The target is a cyclophilin-like fold protein from Eubacteriales.

Target sequence: MKALTSMLLWFFLLPCMVSCTKPAETPPDPTPPSQTTQPEQDPQEPEQEEPSMQNNFYITAGGQTFTARFENNSSADALRQLLSQGDLTVDMSDYGDFEKVGNLGQSLPTNDQSITTQPGDVILYQGNSITIYYGTNTWSFTRLGKIENATREGLLQALGEGDVQVTFSLTPAQN

Starting minibinder sequence: QGEEERAQAVADLRELMEQRGFSEDEIEDVTGRLEQRLAEASDEEIPKVAESHVRFVEMLARQMRQ

Here is the predicted structure of the unmutated complex.
Amino acid sequence: MKALTSMLLWFFLLPCMVSCTKPAETPPDPTPPSQTTQPEQDPQEPEQEEPSMQNNFYITAGGQTFTARFENNSSADALRQLLSQGDLTVDMSDYGDFEKVGNLGQSLPTNDQSITTQPGDVILYQGNSITIYYGTNTWSFTRLGKIENATREGLLQALGEGDVQVTFSLTPAQN
Amino acid sequence: QGEEERAQAVADLRELMEQRGFSEDEIEDVTGRLEQRLAEASDEEIPKVAESHVRFVEMLARQMRQ
């Protein structure tokens, strides 16, 4: 019992340090090469500095397209990267009479904080669910973005009552 | 009583989440959300609130498969 637990604490190193004496000679040290330098003529990732240029994304449901702005955090950056690979269509359902929620099919990094939502908030829940708020709720959430000029009534007109398919994209959807 | 119905709804949701393989942290988070909604709901609204959380959990459970 205690033997296994004690080994996990790594506090055991204290006694050994005291009895260490200075070696009289440096050991021969063949430089351990553990590198293979990559070729220098590679085109580096010149495009990394540009992915943050996309500050907007679009949400399409019910034949309507909303413009949203990304939040400034690593979670929203991950969503931006995901959308740069193609549009994301999510089957979303009502929860709590204030949000549509659906499965992303993968996890994104979280930055959870206590948040009171407003209509238009786009939220990441537990890293794997994306939500669109049309009402208010206070809980531990990660902001992904916010729909511009959102109202409860405008959002529900597009999203409808009940289940809805919602498409997220970096370009405005076509009809 | 309404209080007993609220407690039962929370217990039922926890059991469902355990059966679906959610972690304790996930269960505490979702049942906490249910408790918040039930505290704001009238006794008449309890079945609707509980049902909405069952649907929410079932949606979350679908993604836990790869």

All structures and binding outcomes here are computed, and none has been tested in an experiment.

What happens to binding in the binder's Arg33Tyr mutant?

Result: It is predicted to fall sharply. Arg33, on helix 2, forms a salt bridge with target Glu99, hydrogen-bonds to target Tyr133, and lies against the target's Tyr95, Tyr125, Trp139 and Phe141. With tyrosine there, no reliable binding pose emerges. Losing a positive charge suited to both an acid and aromatic rings may be the cause. The starting design remains the incumbent, the best so far.

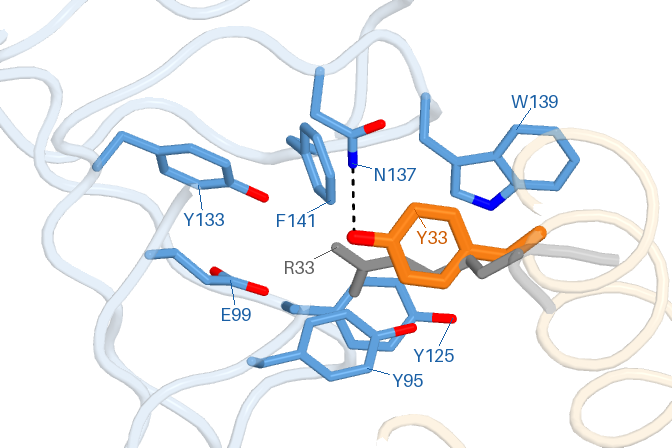
Arg33Tyr, with the old side chain in gray, the new one in orange, and target residues including Glu99, Tyr125 and Trp139 in blue. Here and below, any dashes link polar atoms that lie close in one sampled model; the description keeps to bonds found in a majority of the models.

Is the Glu26Leu mutant worse at binding than the incumbent?

Result: No, they are predicted to be comparable. Glu26, on helix 2, only grazes target Gln126. Leucine rests more fully against that loop residue, but the added contact seems to buy little, and the mutation is not kept.

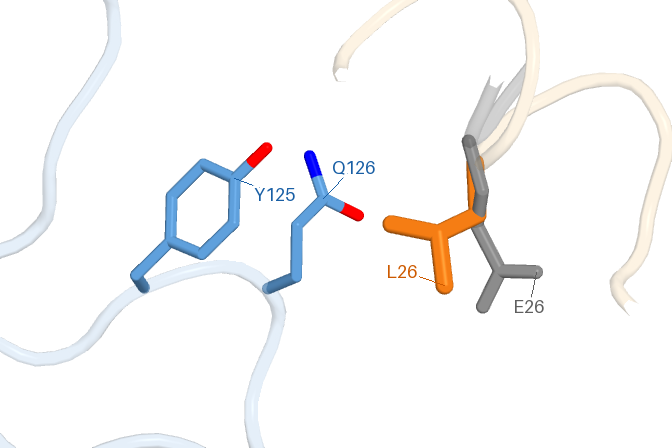
Glu26Leu beside target Tyr125 and Gln126.

Is Asp29Ile with Gln63Glu a gain, a loss or neutral for binding?

Result: A large predicted loss. Asp29, on helix 2, hydrogen-bonds to target Tyr125 and Trp139, which an isoleucine side chain cannot do. Gln63, in the loop after helix 3, hydrogen-bonds to target Asn103, and glutamate replaces its amide with a charge. The mutant cannot be placed with confidence, and either change could be responsible.

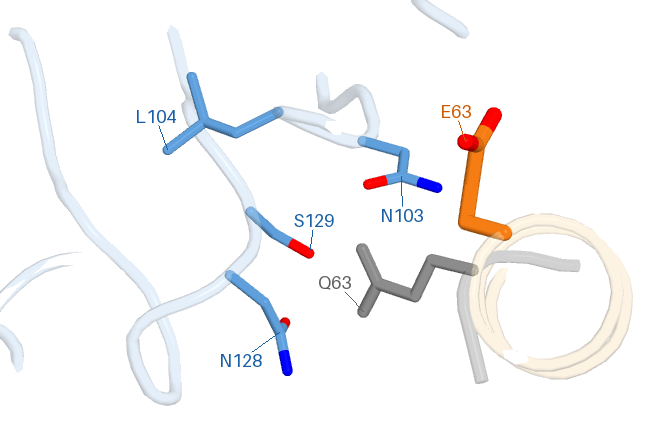
Gln63Glu laid onto the earlier design's pose, near target Asn103 and Asn128.

Is Arg37Tyr harmful or helpful?

Result: Very harmful, according to the prediction. Arg37, on helix 2, leans on target Phe98, while the mutant finds no convincing pose. A flexible, positively charged side chain may fit against that ring in a way that a stiff tyrosine cannot.

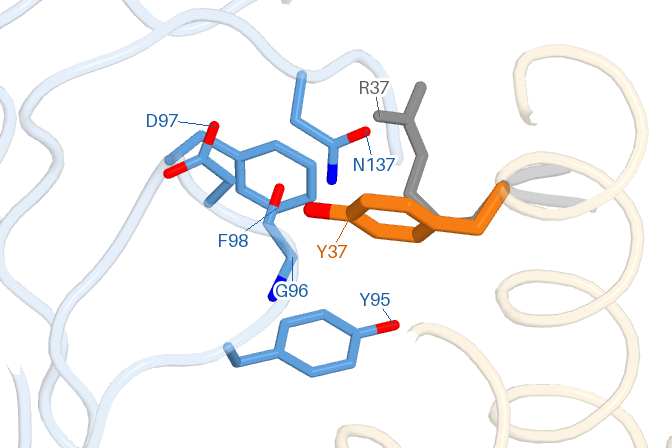
Arg37Tyr superimposed on the earlier design's pose, with target Tyr95 and Phe98.

Does Glu26Ile with Arg33Gln weaken the interaction between binder and target?

Result: Yes, the modeled interaction weakens, and the pose becomes uncertain. Binder Glu26 has little contact to lose, whereas glutamine at 33 is shorter than arginine and cannot form the salt bridge to target Glu99. That makes position 33 the likelier culprit, though the pair does not separate the effects.

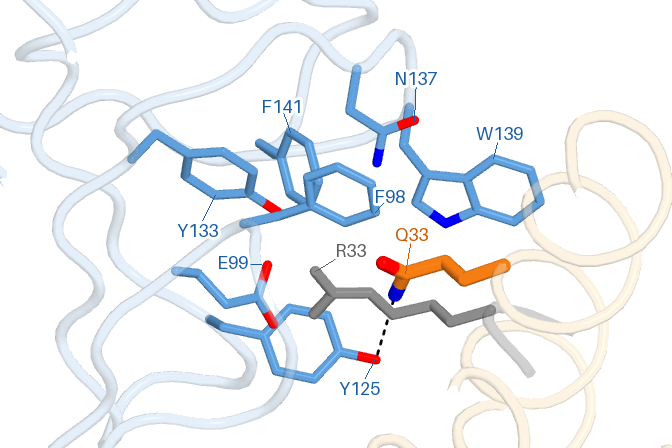
Arg33Gln among target Glu99, Tyr125, Tyr133 and Trp139.

Does Asp29Ser with Gln63Trp leave the binder's affinity intact?

Result: No, predicted affinity drops. Serine may be too short to reproduce the aspartate's hydrogen bonds to target Tyr125 and Trp139, and tryptophan puts a bulky ring where glutamine meets target Asn103 and Asn128. Without a dependable pose, both explanations stay open. The starting design is still the incumbent.

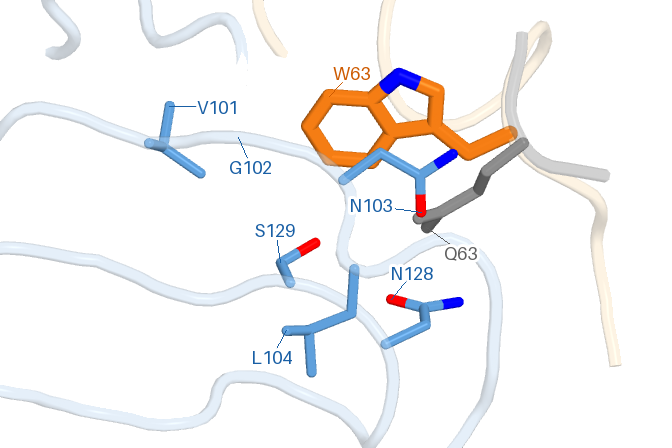
Gln63Trp near target Asn103, Asn128 and Ser129.

What happens to binding when Arg33Tyr is paired with Gln36Lys?

Result: It is predicted to go up, and this mutant becomes the incumbent. Tyr33 gives up arginine's links to target Glu99 and Tyr133, but nestles against the target's Tyr125, Trp139 and Phe141 and hydrogen-bonds to its Asn137. One helical turn along, Lys36 keeps glutamine's hydrogen bond to the backbone of target Thr138 and also reaches Asn137. Elsewhere, binder Ser52 replaces His53 in packing against target Tyr95, and binder Asp29 stops packing against target Tyr125.

Since Arg33Tyr alone fares so badly, lysine makes the difference here, perhaps by anchoring helix 2 to the target's Asn137 loop. Whether it would help without the tyrosine is unknown.

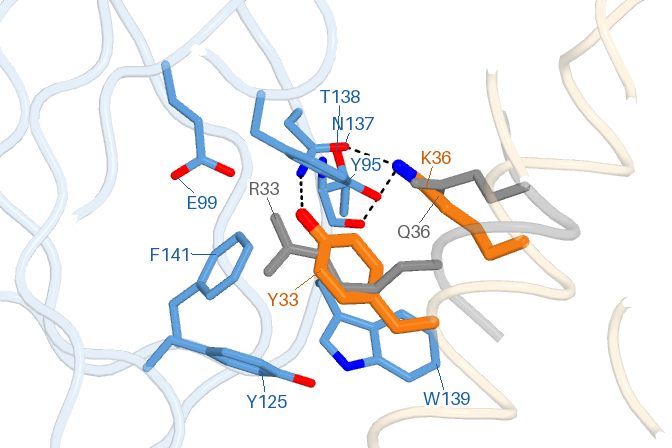
Arg33Tyr and Gln36Lys with target Tyr125, Asn137, Thr138 and Trp139.

Is the Tyr33Met mutant worse at binding than the incumbent?

Result: Yes, it is predicted to be far worse, with no trustworthy pose. Methionine is hydrophobic, but it has neither a flat ring to set against the target's aromatic cluster nor a hydroxyl for target Asn137. Greasiness alone appears insufficient here.

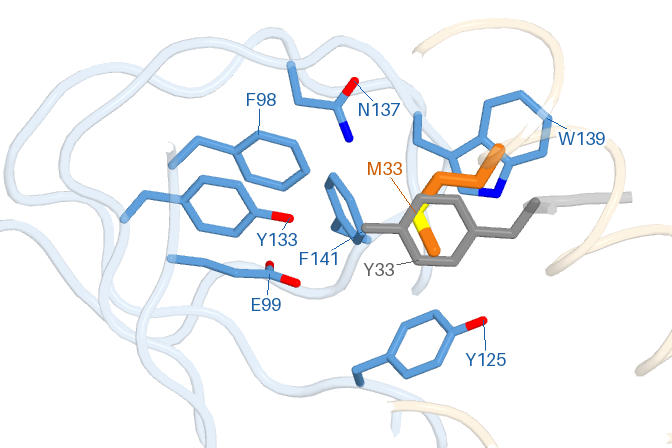
Tyr33Met among target Tyr125, Asn137, Trp139 and Phe141.

On this incumbent, does Glu26Leu count as a gain, a loss or neutral?

Result: A large loss in computed binding. The same mutation is neutral in the starting design, yet here it leaves the binder without a well-defined pose. Glu26 still only brushes target Gln126, so the contacts do not explain the drop.

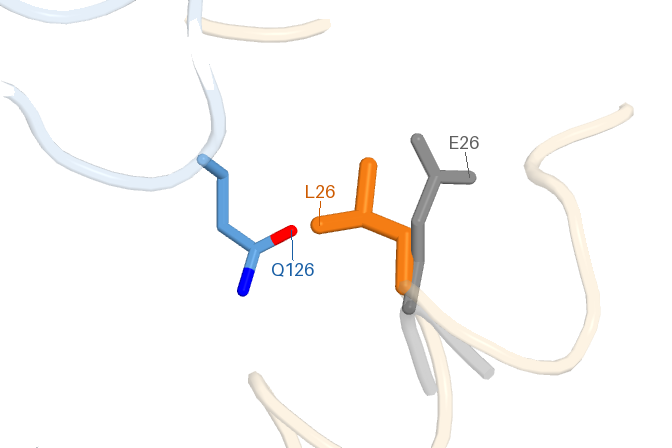
Glu26Leu next to target Gln126.

Is Lys36Gln with Leu60Phe harmful or helpful?

Result: Strongly harmful to predicted binding, and the pose is unresolved. Glutamine at 36 removes the lysine that reaches target Asn137 and recreates the Tyr33 and Gln36 pairing of the first mutant, which may be explanation enough. Leu60, on helix 3, lightly touches target Tyr125, Asn128 and Ser129. Phenylalanine might crowd them, but its own effect is not isolated.

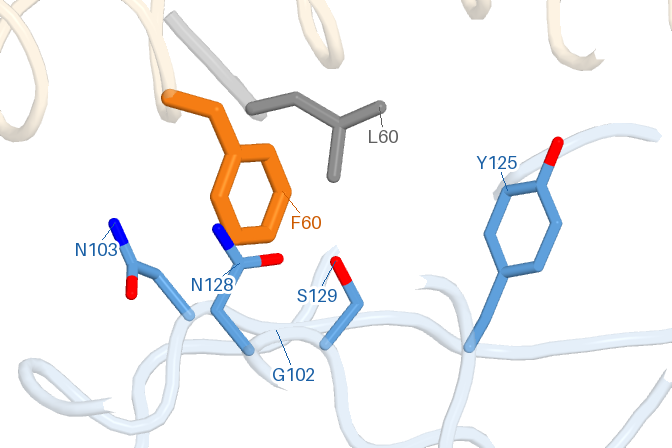
Leu60Phe near target Tyr125, Asn128 and Ser129.

Does Met59Glu with Arg62Lys weaken the interaction?

Result: Yes, it is expected to weaken greatly. Met59, on helix 3, lies along the target strand at Val101, Gly102 and Asn103, while glutamate keeps only a glancing contact with Asn103. In the binder's loop, Arg62 scarcely reaches that same asparagine, and lysine makes no steady contact. Binder Gln63 also loses its hydrogen bond to Asn103, although Tyr33 gains one to target Tyr133. The likeliest cause is a charge placed on a largely nonpolar patch, but neither mutation is tested alone.

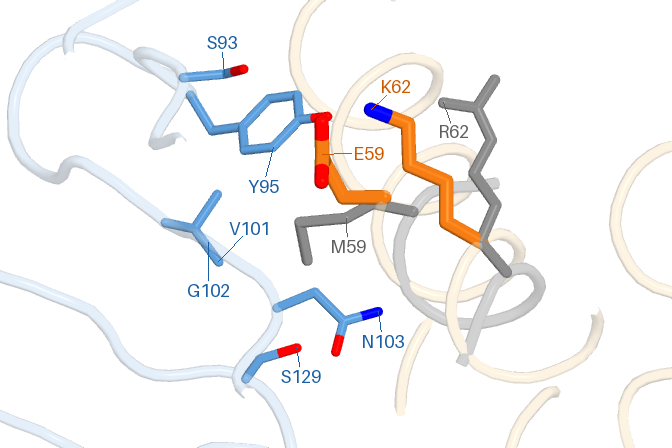
Met59Glu and Arg62Lys with target Val101, Gly102 and Asn103.

Does Val30Ala leave affinity where it is?

Result: No, predicted affinity actually increases, giving a new incumbent. Val30, on helix 2, presses against target Tyr125 and Gln126, and alanine hardly reaches either. Its neighbors gain, however: binder Glu26 now packs against Gln126 and forms a backbone hydrogen bond with it, and binder Asp29 regains its packing against Tyr125. The smaller side chain probably lets this stretch of helix settle closer.

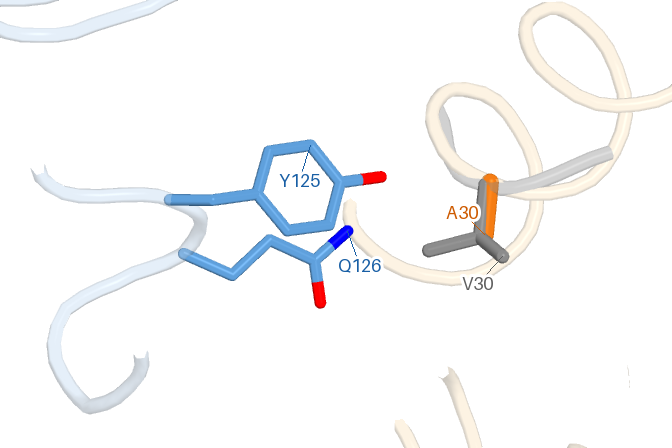
Val30Ala facing target Tyr125 and Gln126.

What happens to binding with Lys36Gln on its own?

Result: It is predicted to go down. Glutamine still hydrogen-bonds to the backbone of target Thr138 and touches target Trp139, but the bond to target Asn137 disappears. This suggests that lysine's longer reach or charged tip matters at that loop, and Lys36 stays.

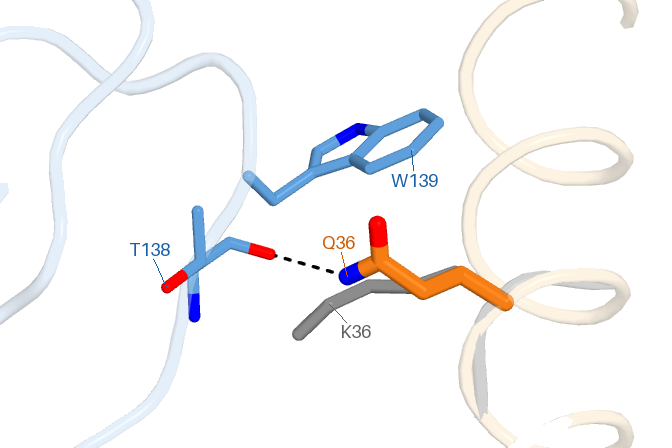
Lys36Gln, with the old binder laid onto the new pose, beside target Thr138 and Trp139.

Does the Tyr33Leu mutant bind worse than the incumbent?

Result: Yes, much worse in the prediction. Tyr33 now sits against target Tyr95, Tyr125, Trp139 and Phe141 while hydrogen-bonding to target Asn137, and leucine yields no credible pose. As with methionine, a nonpolar side chain seems unable to stand in for the ring, the hydroxyl or both.

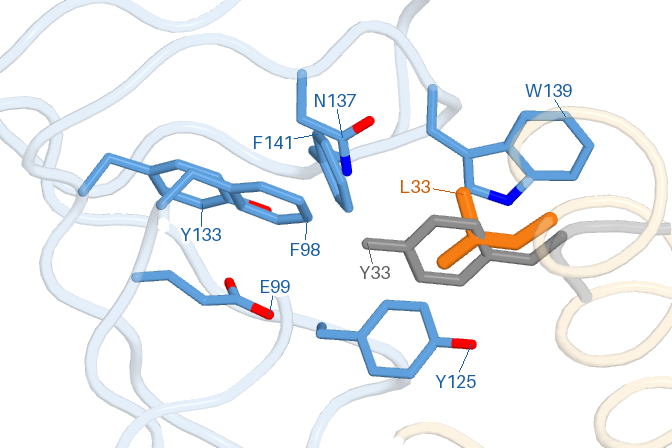
Tyr33Leu with target Tyr125, Asn137, Trp139 and Phe141.

Is Glu26Leu with Phe56Leu a gain, a loss or neutral?

Result: A predicted gain, and both mutations join the incumbent. Leu26 rests against target Gln126, though the backbone hydrogen bond is gone. On helix 3, Leu56 meets target Tyr95, Val101 and Tyr125 just as phenylalanine does, while binder Asp29 loses its packing against target Tyr125 and Trp139.

These contacts do not explain the improvement. A smaller residue at 56 may ease the fit, but Phe56Leu is never tried alone, and the effect of Glu26Leu varies with its background, so the credit belongs to the pair.

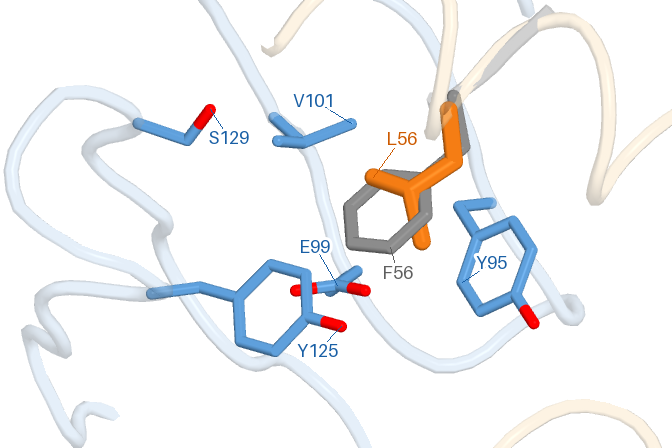
Phe56Leu among target Tyr95, Val101 and Tyr125.

Is Asp29Met with Arg62Gln harmful or helpful?

Result: Harmful, by a wide predicted margin. Asp29 hydrogen-bonds to target Tyr125, Gln126 and Trp139, whereas methionine merely rests against Gln126. Binder position 62 skims target Asn103 with either side chain, so the lost polar network at 29 is the more plausible cause. Neither mutation is kept.

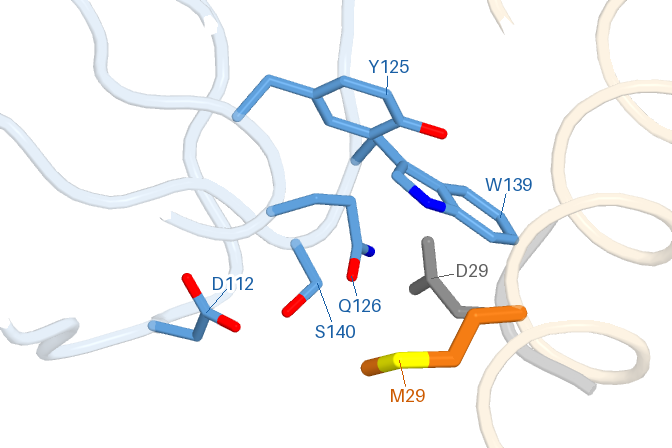
Asp29Met near target Tyr125, Gln126 and Trp139.

The best design overall carries Glu26Leu, Val30Ala, Arg33Tyr, Gln36Lys and Phe56Leu. It is predicted to bind far better than the starting design, with a confidently modeled interface.

Final sequence: QGEEERAQAVADLRELMEQRGFSEDLIEDATGYLEKRLAEASDEEIPKVAESHVRLVEMLARQMRQ

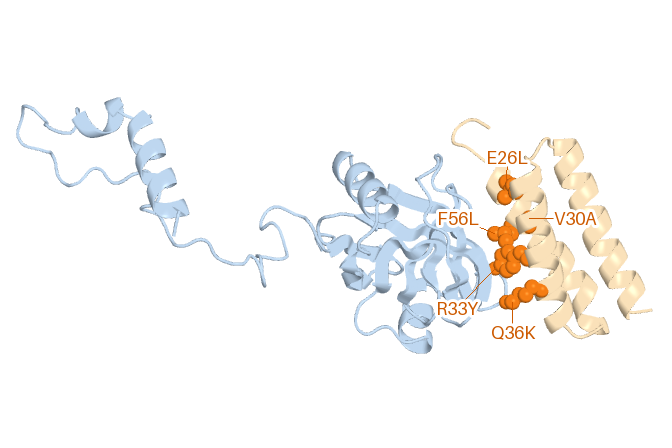
The whole final complex, with the target in pale blue, the binder in pale orange, and side chains that differ from the start as orange spheres.

So what does this target want? The predictions favor a binder that covers its aromatic residues Tyr95, Tyr125 and Trp139 while supplying hydrogen bonds in and around that patch. On binder helix 2, this means aspartate at 29 to accept hydrogen bonds, and tyrosine at 33 together with lysine at 36, both reaching target Asn137. A small alanine at 30 is preferred over valine, and arginine at 37 fits against target Tyr95 and Phe98.

On helix 3, the favored design lays nonpolar Leu56, Met59 and Leu60 across the target's strands around Val101, Gly102 and Tyr125, while binder Ser52 and His53 meet target Tyr95. The leucines at 26 and 56 are supported only as a pair.

The predictions argue against methionine or leucine at 33, tyrosine at 33 without Lys36, and tyrosine at 37. They also disfavor replacing Asp29 or putting an acid at 59, although that evidence comes from double mutants. Positions 26 and 33 are best judged in context, since the same side chain can fare very differently as the rest of the binder changes.